Mutating a minibinder against a clostridial flavodoxin-like protein

The target is a flavodoxin-like domain-containing protein from unclassified Clostridia.

Target sequence, possibly one domain of the protein: MKILIAYYSKTGNTQFVAEKLAEELSKENTVEVKKIELKKPLGIFKGSWEAIRGKEPEILDLGISPADYDMVCIGCPIWAFNPHPAFNSIVSQCGSLSGIKTAVFATHGGQKKNALGKMVERVKDKGAEKVLYADFMVEDKEKTARKIESFAINLLSGF

Starting binder sequence: DLEKIEKKFEKNIKELMEFFIEDAKEIPKKGTKNAKKELKELAKDFKFVLKLAKKSFIKELKKEA

Co-folded model of the target and the binder:
Amino acid sequence: MKILIAYYSKTGNTQFVAEKLAEELSKENTVEVKKIELKKPLGIFKGSWEAIRGKEPEILDLGISPADYDMVCIGCPIWAFNPHPAFNSIVSQCGSLSGIKTAVFATHGGQKKNALGKMVERVKDKGAEKVLYADFMVEDKEKTARKIESFAINLLSGF
Amino acid sequence: DLEKIEKKFEKNIKELMEFFIEDAKEIPKKGTKNAKKELKELAKDFKFVLKLAKKSFIKELKKEA
């Protein structure tokens, strides 16, 4: 399969998960990894406000075309119990996800509430049907690495 | 030091107030039919983010000790 992993990361935690996931999936697949950048950095409080309000901050256009891939995985950190607003911007730029295997993932420090549910709903609004998802607390790297491996197996067999 | 923590908190609250006011001004411009409901939801979200700012401030005070 040709797999796209697109993610936003502020402190490197989501980047760690995305890179490890790409490593696992690359064993038998072609994987492209795209780090999404905000046009203007967001501080924690403005970013939390935008996360809570469901805003879509401007991102640098990386030319994402999900139709070029068999699977798309989209990742972000969780801020203020919501997906980081860059996730919303990535999904808006995707266009249609109909007929594309879609997954979402999030990193957090233990406070996630229904952030993953909101992420799943957004990609379904773009036409994704069955959406796989996972969350990661990166503080325990050994436990996180095993959970990343399990997620990679589910992505390859769970659709 | 405490004075630095207090000034940072004051700055954060002023910025959050500006974000709230900016969004509140846009709601009537989009139509008045649901404006009251939208303003109530905005106020709820503002209350929540203020709670987060308060928790951050308290956490910084504990570190200074």

Every structure and effect described here is computed rather than measured, with each effect resting on how a structure prediction model rates the interface.

Q: What does D23E, in the binder's first helix, do?

A: It is predicted to be neutral, so the starting design remains the reference, the best so far and the basis for the next design. Binder D23 lies against target W49, hydrogen bonds to it and forms a salt bridge with target K55. The longer glutamate keeps all this and also pairs with target R53, but the extra salt bridge brings no evident gain.

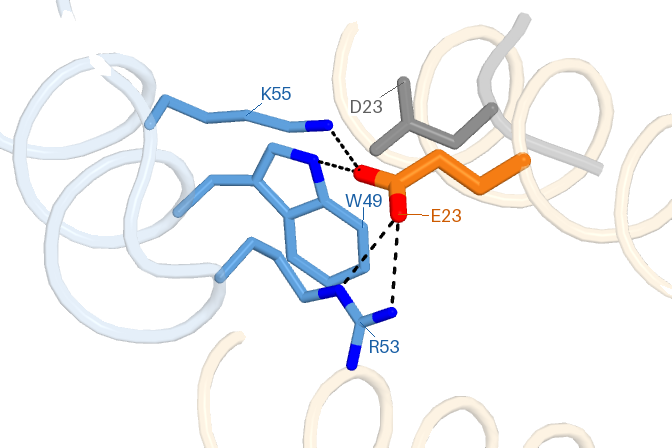
D23E beside target W49, R53 and K55, with the old side chain gray, the new one orange and target residues blue. Throughout, dashed lines are the polar contacts of just the one model drawn; only those that persist from model to model count as bonds in the text.

Q: What happens with D45N, in the second helix?

A: The modelled interface improves, and this design becomes the reference. Asparagine rests on target W49, I52 and R53 as aspartate did, but the salt bridge to R53 becomes a hydrogen bond. Elsewhere, binder L52 reaches target F45 as binder L16 leaves it, and binder D23 loses its hydrogen bond to target W49. A neutral amide may be easier than a charge to bury beside these nonpolar target residues.

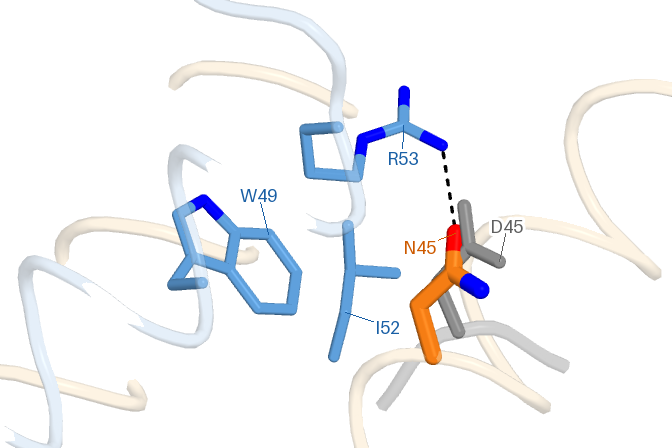
D45N with target W49, I52 and R53.

Q: How does F19W, in the first helix, fare?

A: It is predicted to be beneficial and joins D45N in the reference. Phenylalanine touched target K46 and W49, and the larger tryptophan extends to target F45 too. Binder L16 now meets target F45 and W49, while binder F20, D23 and F46 lose their packing against W49. Wider coverage of the target's aromatic surface plausibly outweighs those losses.

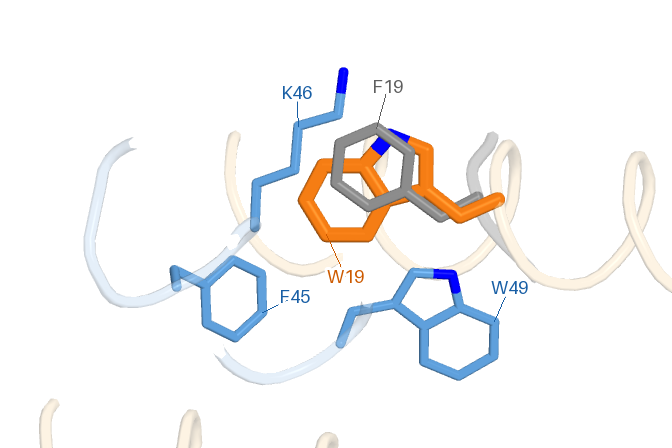
F19W with target F45, K46 and W49.

Q: What comes of pairing A53I and S56Y in the second helix?

A: The design comes out ahead in the prediction, and both mutations enter the reference. Isoleucine offers target F45 more nonpolar surface than alanine did, and tyrosine reaches target I44 and F45 where serine had no stable contact. Binder F20 and D23 return to target W49, and binder L52 meets target F45 while binder L16 and V49 leave it. The larger side chains probably cover this hydrophobic patch better, though neither can be credited separately.

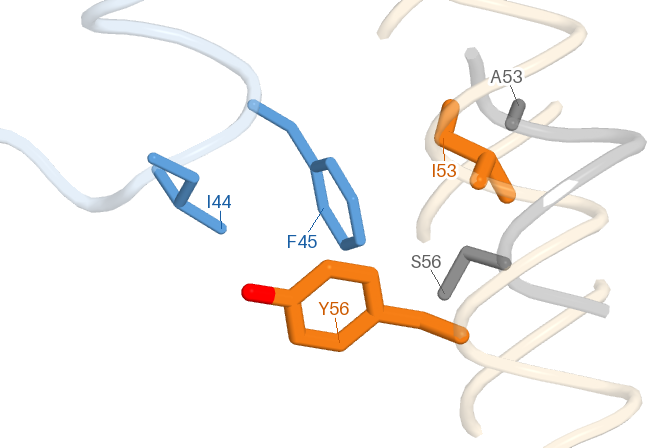
A53I and S56Y with target I44 and F45.

Q: What is the effect of F9E, in the first helix?

A: It is predicted to be tolerated, with no gain, and the reference stands. Exchanging an aromatic ring for an acid is a drastic chemical change, but neither side chain makes lasting contact with the target.

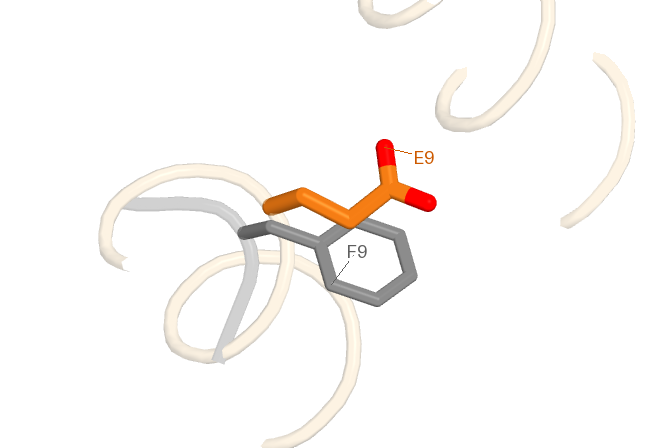
F9E, with no target residue near enough to draw.

Q: How do A43G and V49H, both in the second helix, fare together?

A: The modelled interface deteriorates sharply, and neither is kept. Binder position 43 has no stable target contact before or after. Binder V49 sat against target W49, whereas histidine presses on target S48 and W49 and hydrogen bonds to S48 and the W49 backbone. Binder N45 loses its hold on target R53, and binder D23 trades packing on target W49 for a hydrogen bond. Histidine may crowd the site and glycine may loosen the helix, but this design cannot separate the two.

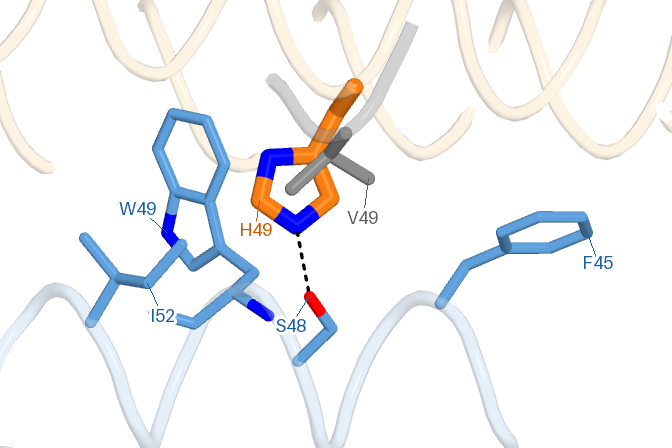
V49H with target F45, S48, W49 and I52.

Q: What if V49H is combined with E10R, in the first helix?

A: Predicted affinity is much lower, so the reference is unchanged. Binder position 10 stays off the target with either charge. Histidine again hydrogen bonds to target S48 and the W49 backbone, while binder D23, N45 and F48 lose packing on target W49, R53 and A80, respectively. Suspicion falls on V49H, the mutation shared with the previous design.

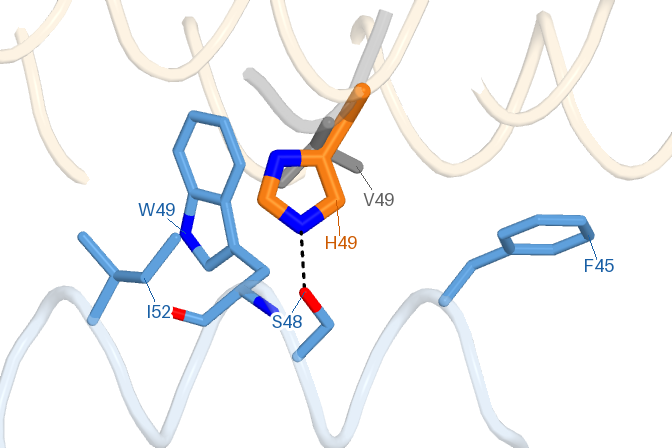
V49H among target F45, S48, W49 and I52.

Q: What do E18K and I21Q do in the first helix?

A: Together they are predicted to be neutral and are not carried forward. One reverses a charge and the other makes a nonpolar site polar, but neither position engages the target before or after.

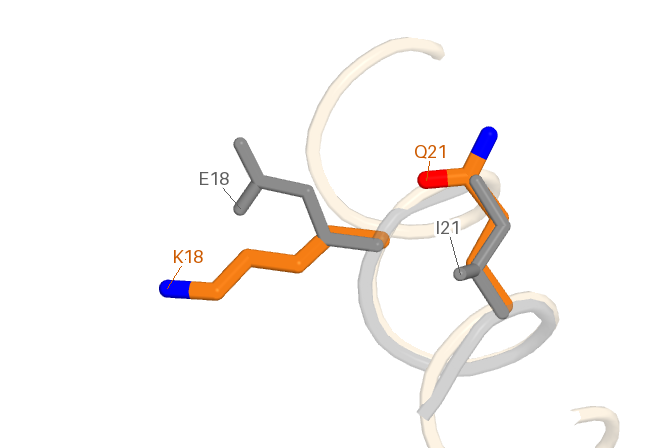
E18K and I21Q, with no target residue close enough to show.

Q: How does E41K, in the second helix, compare with the reference?

A: It comes out level in the prediction and is not adopted. Replacing an acid with a base near target R53 might seem costly, but both side chains only graze that arginine. Binder F20 loses contact with target W49 at no apparent cost.

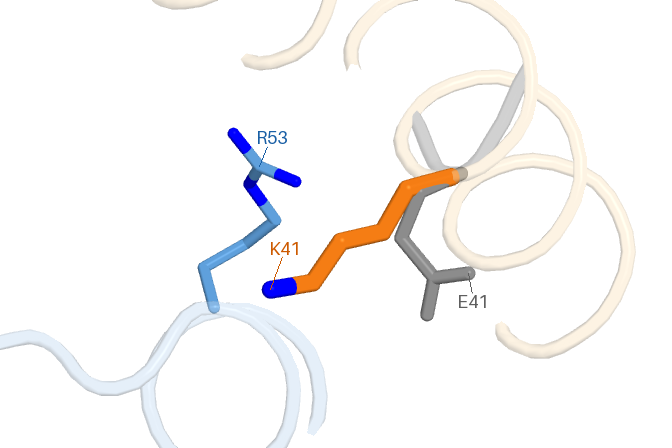
E41K with target R53.

Q: What follows from K8R, in the first helix?

A: Predicted affinity is about the same, and the reference keeps lysine. The positive charge is preserved, and neither residue settles against the target. Binder D23 gains some packing on target R53 without noticeable benefit.

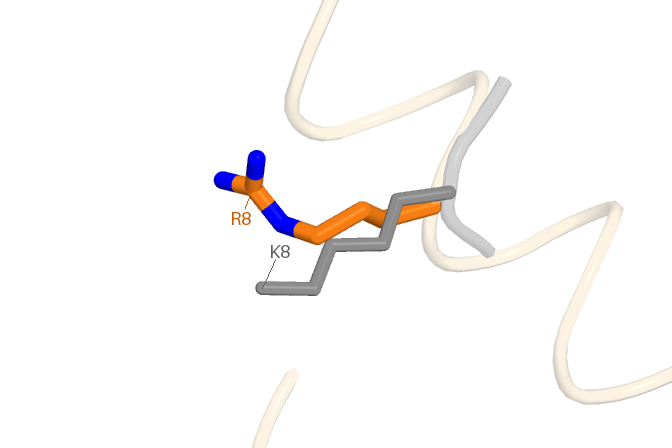
K8R, with no target residue near enough to draw.

Q: What does V49H do alone?

A: It is predicted to be severely damaging, so valine stays. Where valine touched target W49, histidine contacts target F45, S48, W49 and I52 and hydrogen bonds to the backbone of F45 and W49. Binder D23 again loses its packing on target W49. This mutation is sufficient for a large loss, probably because a bulkier, polar ring suits this nonpolar site poorly. More contacts need not mean a better interface.

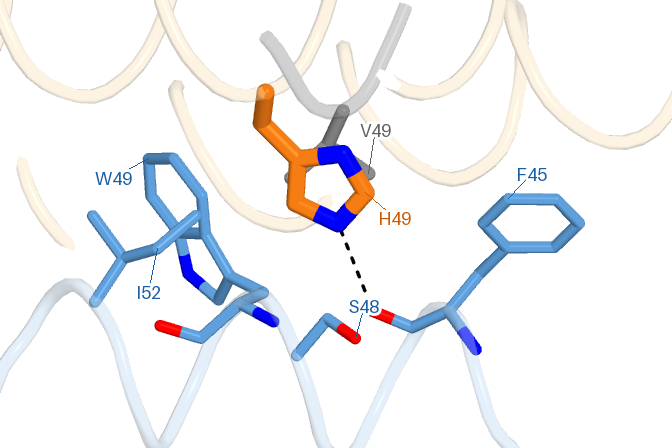
V49H beside target F45, S48, W49 and I52.

Q: What about D1G, at the binder's amino terminus?

A: The modelled interface is essentially unchanged, and the mutation is left behind. This loop position has no persistent target contact as aspartate or glycine, so removing its charge seems to matter little.

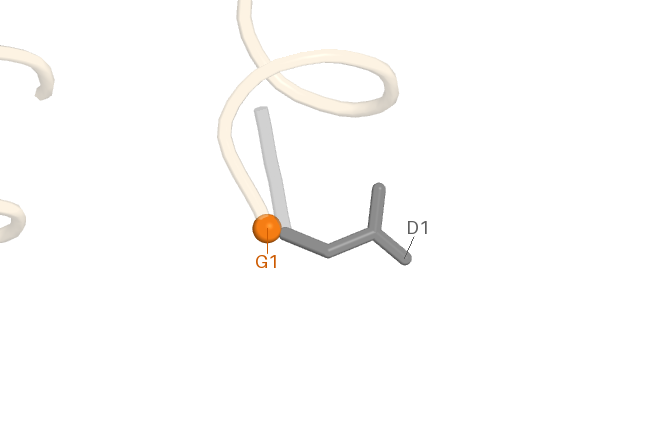
D1G, with no target residue close enough to show.

Q: How does the combination of I21Q and V49H turn out?

A: It comes out far behind in the prediction and is dropped. Binder position 21 remains off the interface. Histidine packs against target S48 and W49, hydrogen bonding to S48 and the W49 backbone, and binder D23 stops packing on that tryptophan, as in each earlier histidine design. The result resembles V49H alone, with no sign of rescue by glutamine.

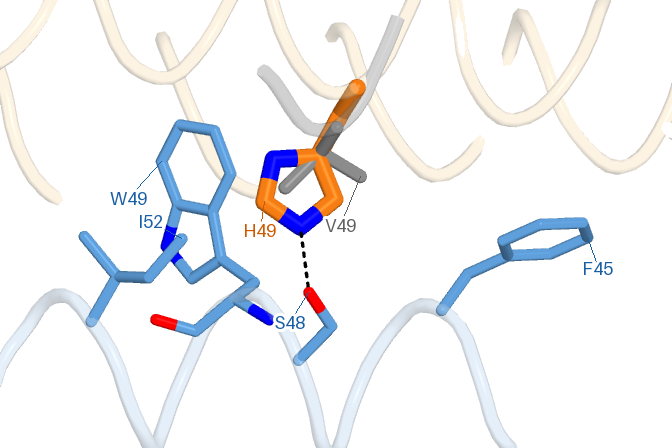
V49H with target F45, S48, W49 and I52.

Q: What happens with N34K and K54R, in the second helix?

A: The pair is predicted to be tolerated but does not replace the reference. Neither the added charge at binder position 34 nor the exchange of bases at 54 creates a stable target contact. Binder D23 picks up packing on target R53, again to little effect.

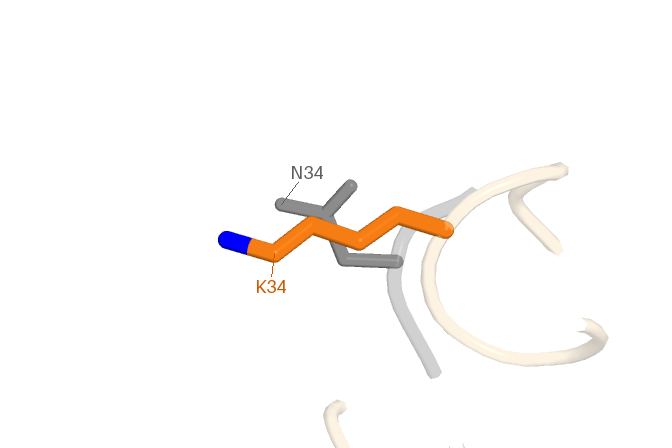
N34K, with no target residue near enough to draw.

Q: What is the effect of K55E, in the binder's second helix?

A: It is predicted to be neutral, and the reference holds. Although next in sequence to the interface residue Y56, binder position 55 does not engage the target with either charge.

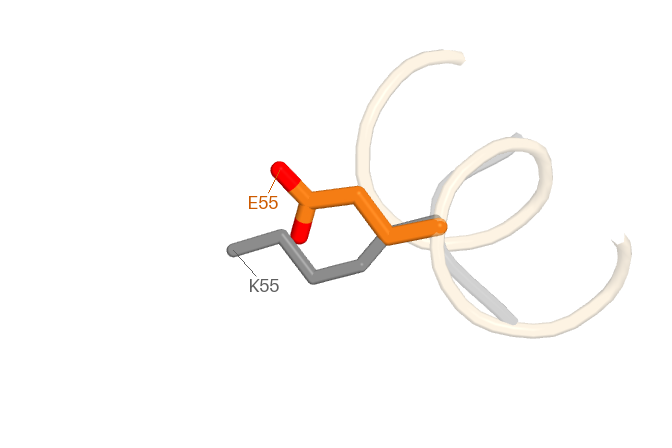
Binder K55E, with no target residue close enough to show.

Q: How do D23S and F46N, one in each helix, fare?

A: They are predicted to be strongly deleterious and are discarded. In the reference, binder D23 lies on target W49 and forms salt bridges with target R53 and K55, while binder F46 just brushes W49. The variant cannot be placed reliably on the target, so its contacts are unknown. Serine removes the charge behind those salt bridges, and asparagine may weaken the binder's own hydrophobic packing. Either or both could be responsible.

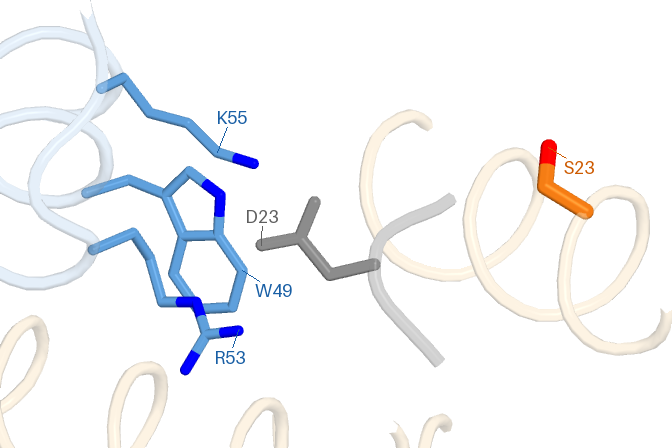
D23S, with the variant laid onto the reference's pose, beside target W49, R53 and K55.

Q: What does F48Y, in the second helix, do?

A: Predicted affinity hardly moves, and phenylalanine is retained. Both rings lie against target I52, A80 and F81, and binder V49 gains contact with target F45 in the variant. The site appears to accommodate the hydroxyl without rewarding it.

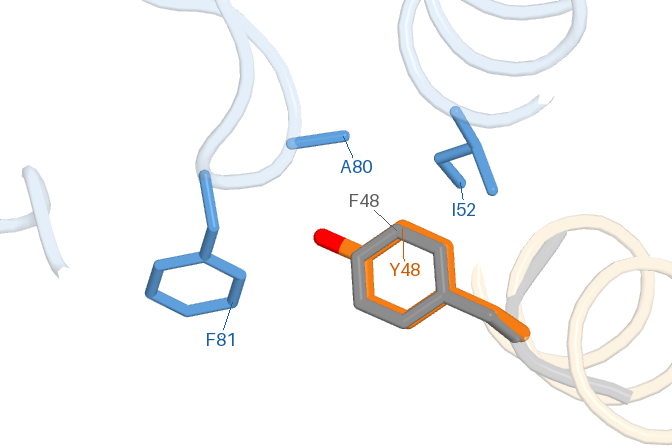
F48Y with target I52, A80 and F81.

Q: What comes of F20W with D23R, in the first helix?

A: The modelled interface deteriorates greatly, and neither mutation is kept. Binder F20 and D23 both rested on target W49, with D23 also paired to target R53 and K55, but the variant has no trustworthy predicted placement. Arginine would bring a positive charge toward those basic residues, and tryptophan might crowd target W49. Neither explanation is tested separately.

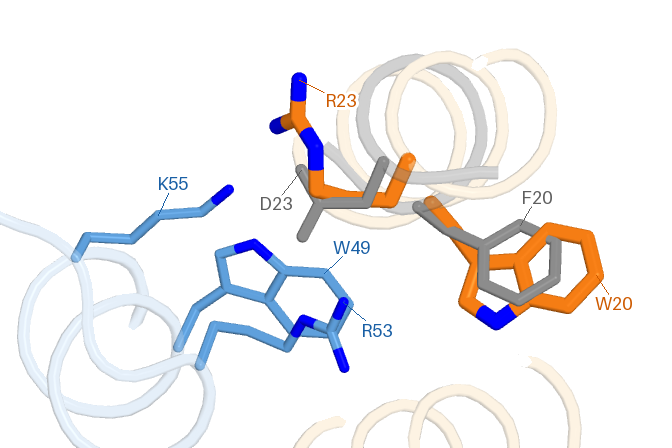
D23R and F20W, with the variant laid onto the reference's pose, beside target W49, R53 and K55.

Q: How does I53Y, in the second helix, turn out?

A: It comes out behind in the prediction, so isoleucine stays. Tyrosine still touches target F45, and binder F57 joins it there, but binder D23, F48 and L52 lose packing on target W49, A80 and F45, respectively. Alanine and isoleucine both fitted here, so the ring may be bulky enough to shift the binder.

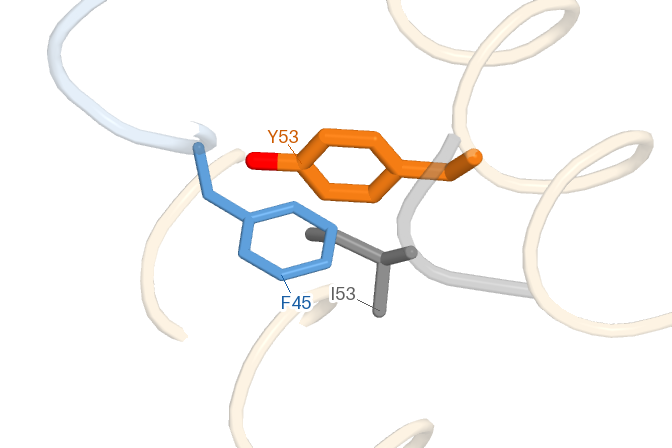
I53Y with target F45.

The best design overall carries F19W, D45N, A53I and S56Y. It comes out far ahead of the start in the prediction, and its interface is modelled with confidence.

Final binder sequence: DLEKIEKKFEKNIKELMEWFIEDAKEIPKKGTKNAKKELKELAKNFKFVLKLIKKYFIKELKKEA

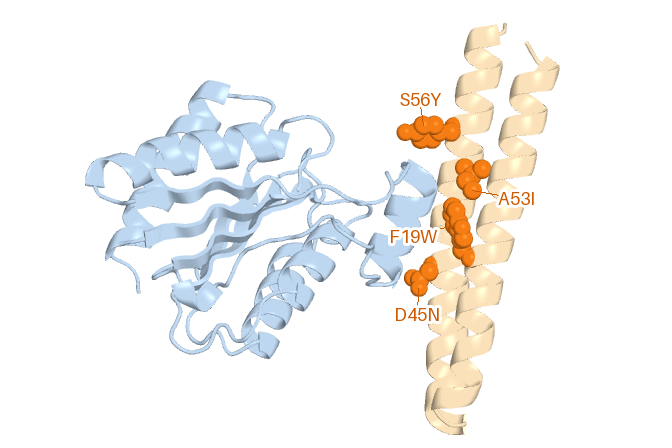
The whole final complex, with the target pale blue, the binder pale orange and side chains that differ from the start as orange spheres.

The predictions favor a binder that covers target F45 and W49 with well-fitted, largely nonpolar side chains. Tryptophan at binder position 19 spans both, with binder L16, F20, L42 and V49 around target W49 and binder N12 and L52 beside target F45. Isoleucine at 53 and tyrosine at 56, favored as a pair, extend the cover to target I44. Either phenylalanine or tyrosine at binder position 48 suits target I52, A80 and F81.

Near target R53 and K55, the predictions favor neutral asparagine over aspartate at binder position 45 and accept either acid at 23. Keeping that acid looks prudent, although it was only removed alongside other mutations. The changes to avoid are histidine in place of the small, nonpolar valine at binder position 49, tyrosine at 53, and the pairs D23S with F46N and F20W with D23R. Mutations confined to positions away from the interface leave predicted affinity about where it was.